Fitting a helical minibinder to a winged helix-turn-helix regulator

A binder for this site on a winged helix-turn-helix transcriptional regulator from Actinomycetes had to solve two chemical problems at once. The surface presented tryptophan, methionine, proline and other nonpolar side chains, which are favorable to bury, alongside arginines and acidic residues, which are costly to remove from water without a partner.

The target sequence was: MALPRTYESQNCSIARSLEVVGDRWTLLVIRSAFEGVRRFDDFQDVLGVARNVLTDRLNRLCDEGIMRRVPYQVRPERHEYRLTRKGVELWPAMMTLLMWGDRHYAPEGAPGDRRPSGL

The starting binder, of 67 residues, was: RDYAEHFLRFAEFYRDIARDEVEEERRRRGGDDDDEDVRRLLRELLREFARHVLIVLLAYFYFHFGA

Predicted complex (target, then binder):
Amino acid sequence: MALPRTYESQNCSIARSLEVVGDRWTLLVIRSAFEGVRRFDDFQDVLGVARNVLTDRLNRLCDEGIMRRVPYQVRPERHEYRLTRKGVELWPAMMTLLMWGDRHYAPEGAPGDRRPSGL
Amino acid sequence: RDYAEHFLRFAEFYRDIARDEVEEERRRRGGDDDDEDVRRLLRELLREFARHVLIVLLAYFYFHFGA
Repeated sequence: MALPRTYESQNCSIARSLEVVGDRWTLLVIRSAFEGVRRFDDFQDVLGVARNVLTDRLNRLCDEGIMRRVPYQVRPERHEYRLTRKGVELWPAMMTLLMWGDRHYAPEGAPGDRRPSGL
Repeated sequence: RDYAEHFLRFAEFYRDIARDEVEEERRRRGGDDDDEDVRRLLRELLREFARHVLIVLLAYFYFHFGA
């Protein structure tokens, strides 16, 4: 038996979701995909992550059906990574997390509070 | 933070996904005259899109305009 199965012992859907997307790099890949990034080199440029880590995360997302590979060139073979219908269901969660993070962790305060007296 | 770009990109993403789903449904039907299944799929996809956007708009108002 290969442990850790820490999240499975929690017996809740949040823990089960974290088994799939609970890694920092995985969520940032998904965020970048929602921002329109589709190609491996572009993911790497935006995230600054090692190639082997990015490969592992993209493979996992494809294995889980959150993303899929779409060929755009045959010789040499090249493909894009695109969000699936399952993957786009994460958009409200990602946007809510983004807004929460902007409120509590953005430098210089909340980015959405633009009152003139505070300029 | 200007969230409008995020909504625009999501609409484009969803349009592309909906197009792929509709094309696959038509291929599964052989391209013949049973458009009711395609229309049902399209209505379902539009309902889902609206649900996603509504949830995020409510979250936006909660964090920026909720009293």

All structures and outcomes were computed, with effects judged by scoring the interface, and none was measured experimentally. The binder met the target with two helices. Each mutant was made from, and compared with, the best design so far, called the parent.

The mutant F13N+V56I was inferior to the starting design by the score. In the parent, F13 on helix 1 lay against target A33, F34, G36 and L83, and V56 on helix 2 against target W91, P92 and M95. The mutant could not be placed reliably, so its contacts were unknown. A polar amide in a nonpolar patch and extra bulk at position 56 were both plausible causes.

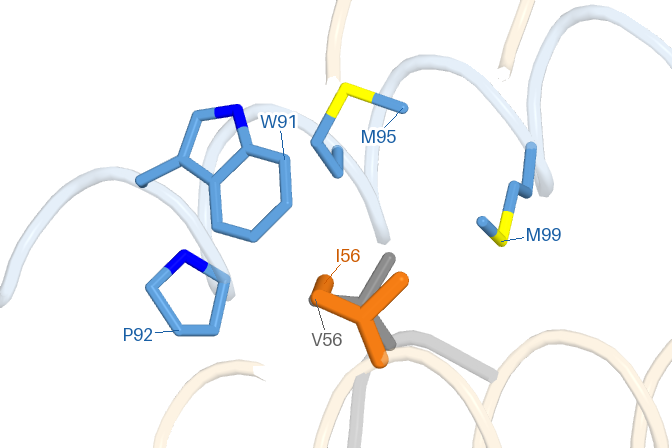
V56I beside target W91, P92, M95 and M99, with the old side chain gray, the new one orange and target residues blue. Each close-up shows one of several predicted models, with close polar atoms joined by dashes; the text counts only contacts that most of the models share.

R1P+H52Q scored about level with the parent. Proline at the binder's N terminus gave up the arginine's salt bridge to target D102 and its contact with target P111. On helix 2, glutamine kept the histidine's contacts with target W91 and P92 but not V88. Unless the effects canceled, neither the terminal salt bridge nor the histidine ring contributed much.

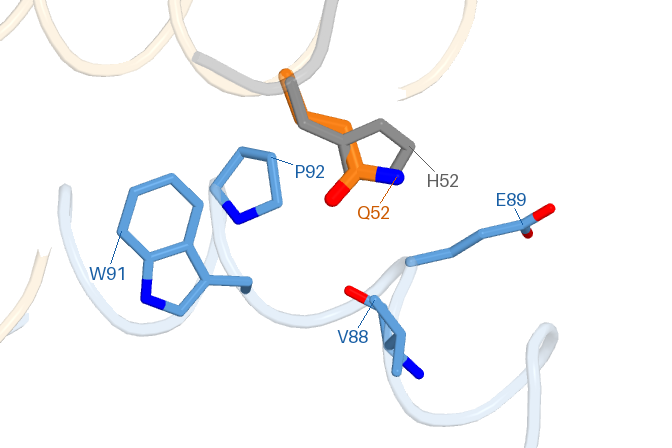
H52Q with target V88, E89, W91 and P92.

F63L alone gave an inferior score. Near the end of helix 2, the phenylalanine had spanned target T96, M99, W100 and R103. Leucine retained M99 and W100 and made a backbone hydrogen bond to R103, while binder A59 reached target T96 and binder H52 reached target E89. These additions did not compensate, suggesting that a broad ring covered this patch better than a branched aliphatic chain.

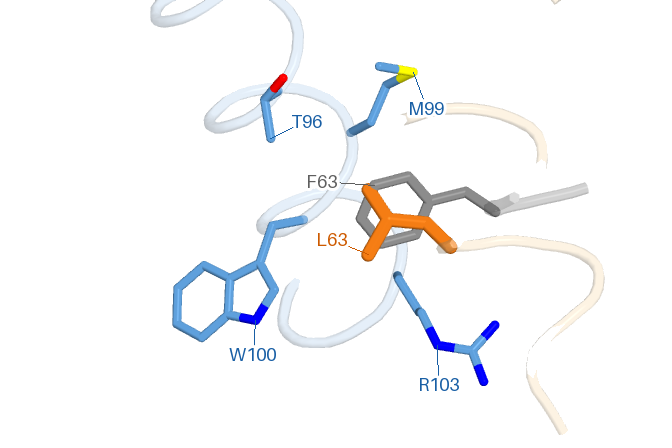
F63L with target T96, M99, W100 and R103.

With Y3M+F10Y, both on helix 1, the score was essentially unchanged. Y3 had touched target L98 and M99 and hydrogen-bonded to D102, whereas methionine reached only target M95. Tyrosine at position 10 stayed against target F34 and W91 but left V88, which binder F13 picked up. Binder E21 lost its salt bridge to target R85, and binder E48 approached the like charge of target E89. Such conservative replacements apparently left enough nonpolar contact in place.

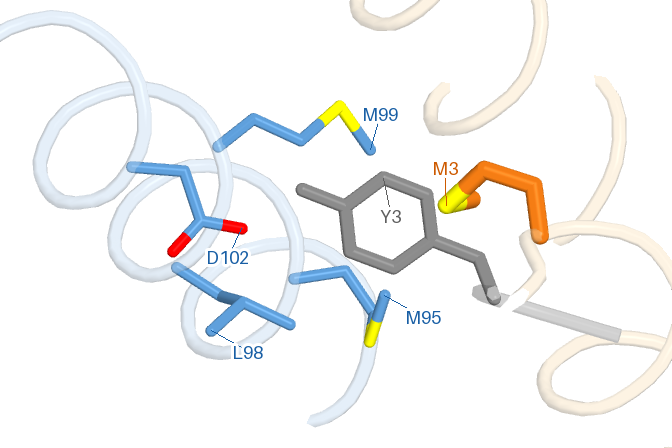
Y3M with target M95, L98, M99 and D102.

I17V+F63Y was likewise neither superior nor inferior. The shorter valine on helix 1 kept target R85 and exchanged V88 for T84. Tyrosine at position 63 left target T96 but still covered M99, W100 and R103, adding a backbone hydrogen bond to the last. Binder Y3 and H52 gained contacts with target M95 and E89, respectively. The result was consistent with a need for a large ring at position 63, with or without a hydroxyl.

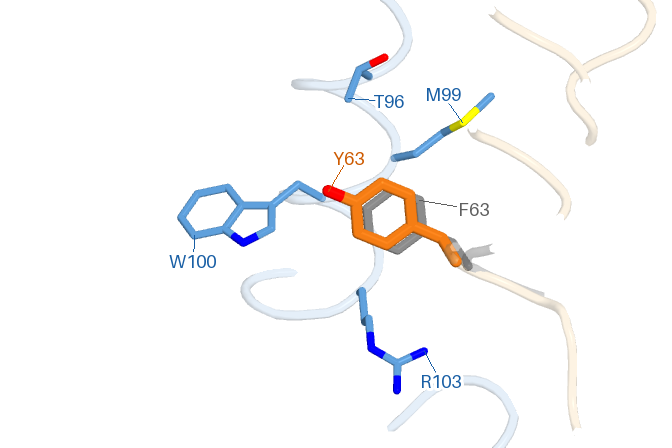
F63Y with target T96, M99, W100 and R103.

The single replacement H52S was superior by the score and became the parent. Histidine had touched target V88, W91 and P92, and serine touched only the last two, so added contact could not explain the gain. Glutamine had shown the same pattern without benefit, which pointed to size. A small side chain may have let helix 2 settle more comfortably against the target helix.

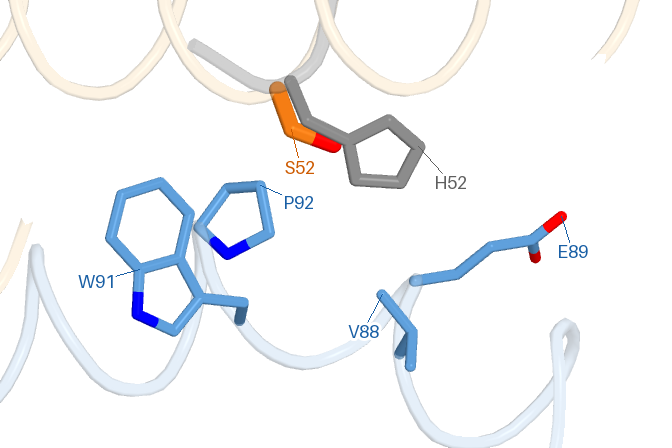
H52S with target V88, E89, W91 and P92.

F10L+F13I proved superior in turn and was carried forward with S52. At position 10, leucine kept only target W91 of the phenylalanine's partners F34, V88 and W91. F13, which in this parent lay against target L83 and V88, gave way to an isoleucine touching F34. Binder D20 gained a salt bridge to target R68, although binder R19 came near the like charge of target R82. Removing bulk may have improved the seating of helix 1, but neither replacement could be credited separately.

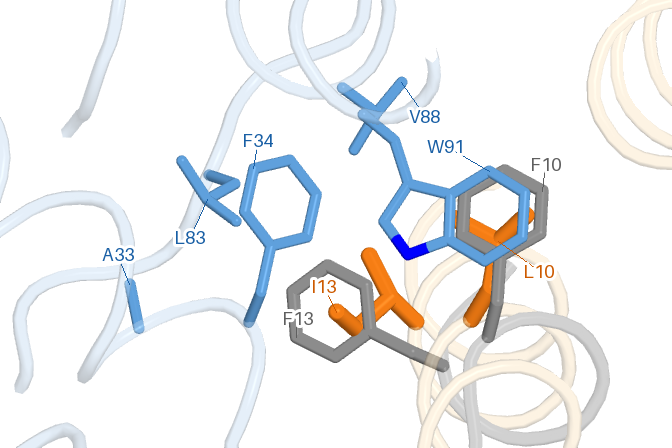
F13I and F10L with target A33, F34, L83, V88 and W91.

The score for I17L+V56E was inferior. Leucine kept the isoleucine's contacts with target R85 and V88 and added T84. Glutamate, replacing a valine nestled among target W91, P92 and M95, hydrogen-bonded to W91 and reached M95 and M99. Binder R9 and I13 gained contacts, but binder Y3, F7 and E21 lost theirs with target L98, W91 and R85, respectively. Burying a carboxylate was the likelier fault, since one hydrogen bond seldom repays the loss of its surrounding water.

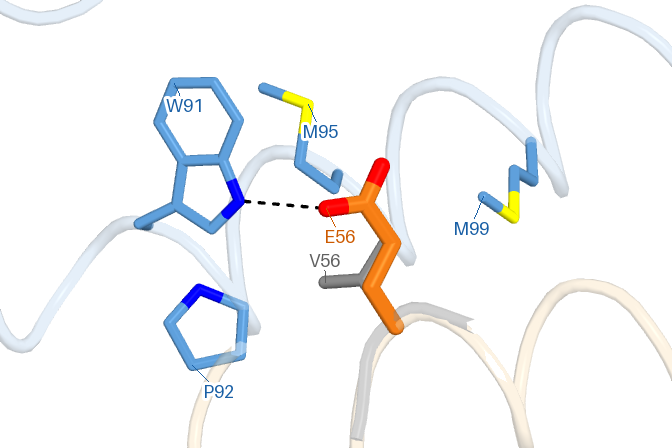
V56E with target W91, P92, M95 and M99.

V56I+F63L also came out inferior to the parent. Isoleucine preserved the valine's contacts with target W91, P92 and M95 and extended to M99. Leucine at position 63 retained only target M99 and a backbone hydrogen bond to R103, leaving T96 and W100. Because F63L had already been unfavorable alone, it could account for the decline, and the effect of isoleucine remained uncertain.

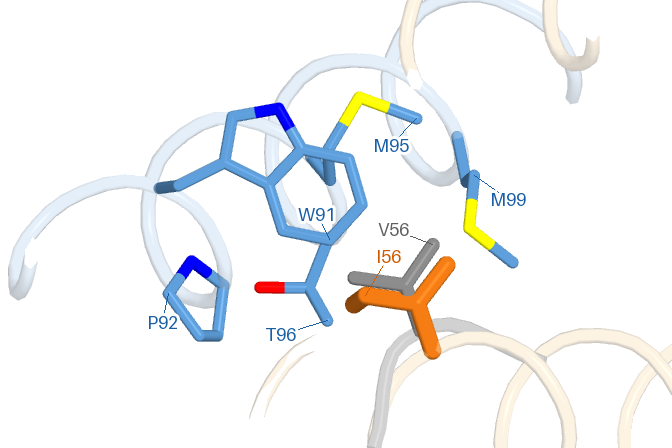
V56I with target W91, P92, M95, T96 and M99.

L41I+A67I made no appreciable difference to the score. Either side chain at position 41 on helix 2 merely grazed target R85. The C-terminal alanine had brushed target R103, and isoleucine found no lasting partner, while binder R1 gained a contact with target D102. Both positions seemed too peripheral for their nonpolar surface to matter.

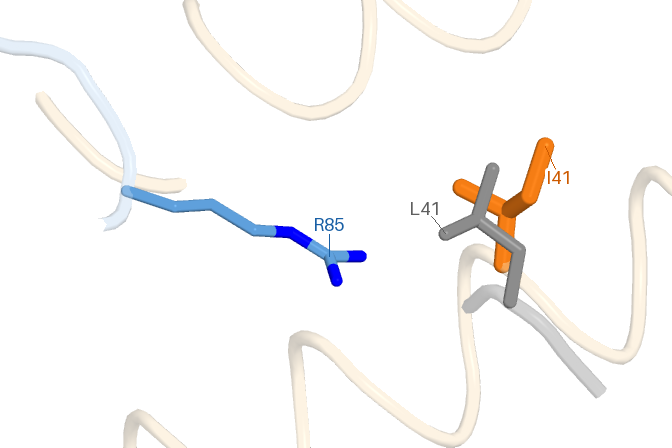
L41I with target R85.

L10A+E21P was inferior by a wide margin. In the parent, L10 touched target W91 and E21 formed a salt bridge with target R85; for the mutant, no dependable arrangement emerged. Alanine removed nonpolar surface, while proline removed a charge and, lacking an amide hydrogen, could have disrupted helix 1. This mutant could not distinguish those effects.

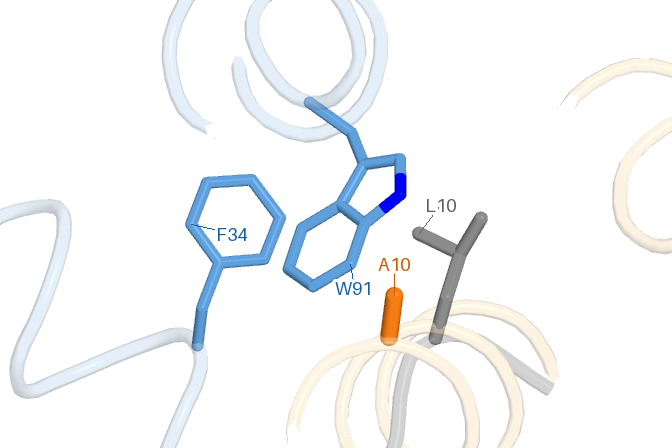
L10A with target F34 and W91.

For R9L+V56F, the score fell below the parent's. Leucine on helix 1 still touched target E35 but could not reproduce the arginine's hydrogen bond to its backbone. Phenylalanine at position 56 kept target W91 and M95 and gained M99, but lost P92. The ring may have been too large for the valine's niche, although the missing hydrogen bond offered an equally reasonable explanation.

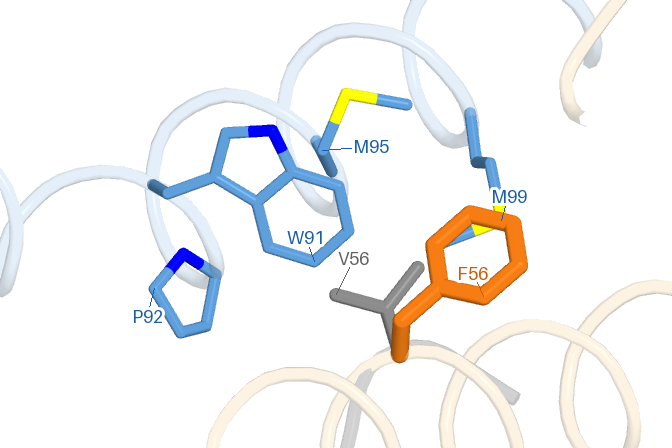
V56F with target W91, P92, M95 and M99.

A far inferior score followed from E21P+E48L. The two glutamates, one on each binder helix, had both formed salt bridges with target R85, and the mutant yielded no trustworthy model of the complex. Stripping the arginine of these partners may have been costly. However, the two large declines shared E21P, which cast suspicion on the proline.

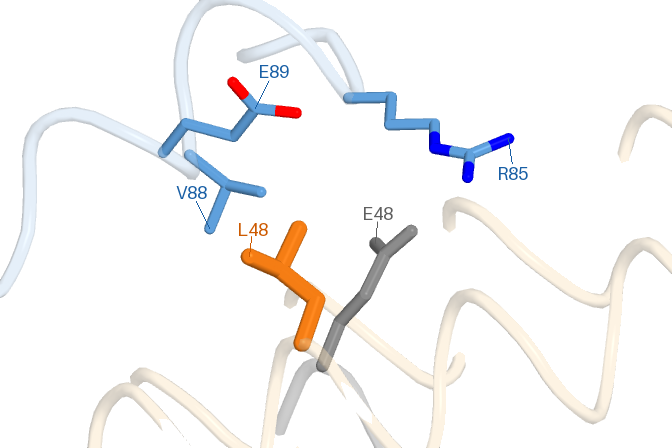
E48L with target R85, V88 and E89.

Y3K+L10A was inferior by the score. In this parent, Y3 covered target M95, L98 and M99 and hydrogen-bonded to D102; lysine made no persistent contact, despite the nearby acid. Alanine still touched target W91, and binder I13 and V53 gained contacts with target L83 and W91, respectively. Lost nonpolar surface at either position could explain the decline. Since a complex was still modelled, L10A alone was unlikely to explain the severity of L10A+E21P.

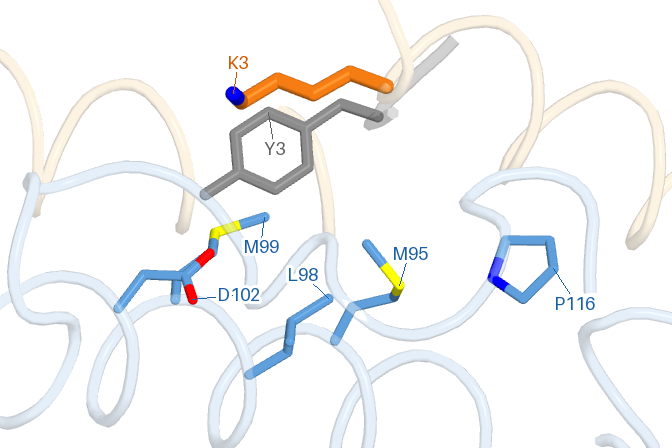
Y3K with target M95, L98, M99, D102 and P116.

E21G left the score about where it was. Glycine abolished the salt bridge to target R85, and the close approach of binder R19 to target R82 also disappeared. This salt bridge therefore appeared dispensable, and the large losses with E21P were more plausibly due to backbone distortion than to the missing charge.

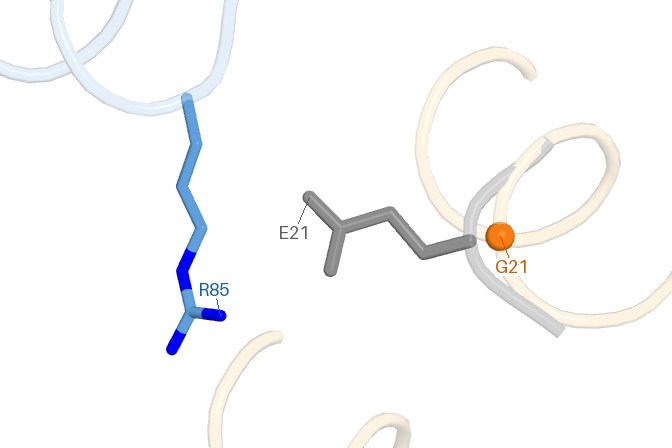
E21G with target R85.

The pair F7L+F63H ranked as inferior. On helix 1, leucine only skimmed target W91, which F7 had contacted firmly. Histidine at position 63 kept just M99 of the phenylalanine's target partners T96, M99, W100 and R103, and binder E48 drew near the like charge of target E89. The smaller, more polar ring probably covered the patch poorly, though F7L might have contributed.

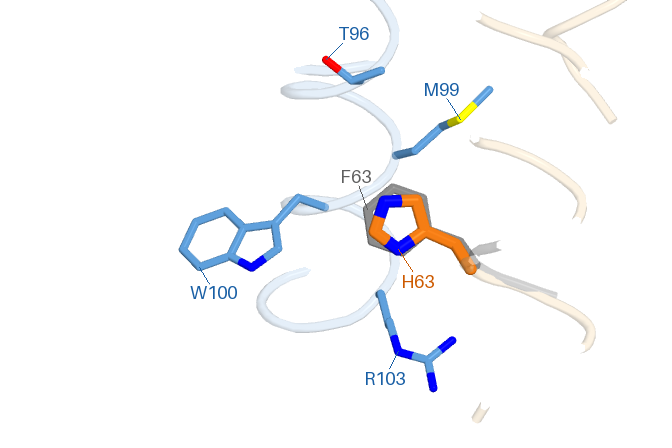
F63H with target T96, M99, W100 and R103.

L10F+D37G was superior by the score and became the parent, retaining I13 and S52. The restored phenylalanine reached target F34 as well as W91, whereas position 37 on helix 2 had no steady partner before or after. Binder I17 gained target T84, binder S52 left target W91, and target R82 lost both a repulsive neighbor, binder R19, and a salt bridge with binder D20. The ring's wider coverage was the simplest explanation, although an indirect effect of glycine was not excluded. The result also hinted that the earlier gain from F10L+F13I had come from isoleucine.

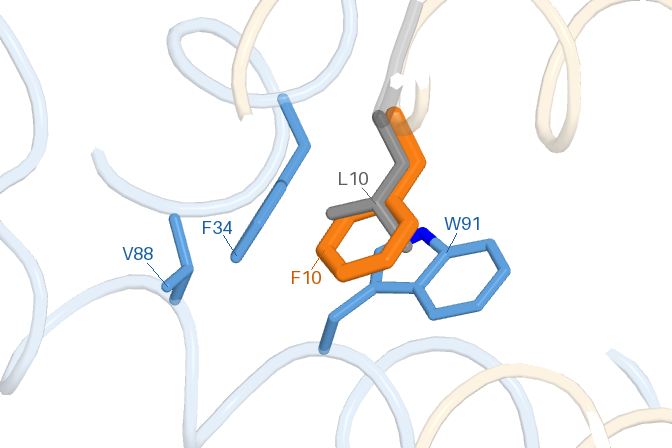
L10F with target F34, V88 and W91.

F7L by itself scored on a par with this parent and was not retained. Leucine contacted target W91 as phenylalanine had, so an aliphatic side chain seemed sufficient. Although the parent differed, this strengthened the inference that histidine had caused the decline of F7L+F63H.

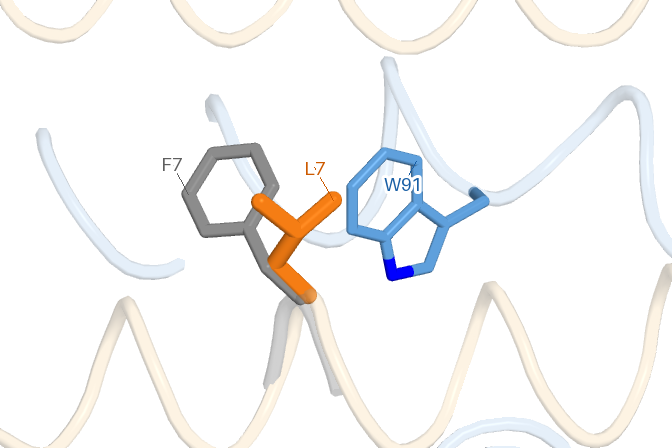
F7L with target W91.

The best design overall carried F13I+D37G+H52S. It was far superior to the starting design by the score, and its interface was predicted with confidence.

Its sequence was: RDYAEHFLRFAEIYRDIARDEVEEERRRRGGDDDDEGVRRLLRELLREFARSVLIVLLAYFYFHFGA

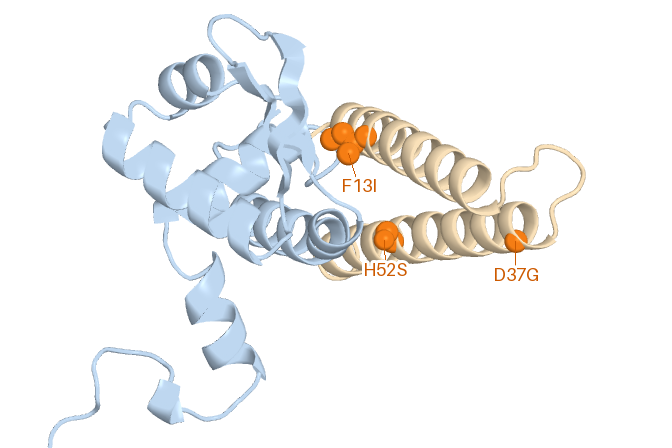
The final complex, with the target pale blue, the binder pale orange and side chains that differ from the start as orange spheres.

The predictions favored a binder with closely fitted nonpolar side chains along the target helix bearing W91, P92, M95 and M99. Binder position 63 called for a large ring, phenylalanine or apparently tyrosine, against target M99, W100 and R103. Phenylalanine at position 10 covered target F34 and W91, best accompanied by isoleucine at 13, while position 7 accepted phenylalanine or leucine. Position 52 favored a small serine next to target P92. No mutant that replaced binder V56 matched its parent, though each carried a second replacement. Position 3 appeared to need a substantial, largely nonpolar side chain near target M95, L98 and M99.

Around this core, binder D16 and D20 paired with target R38 and R68, and binder E21, E44 and E48 surrounded target R85, although E21 was individually expendable. The choices to avoid were leucine at position 63 and, on the evidence of paired replacements, histidine at 63, charge or extra bulk at 56, asparagine at 13, lysine at 3 with alanine at 10, and above all proline at 21 in helix 1.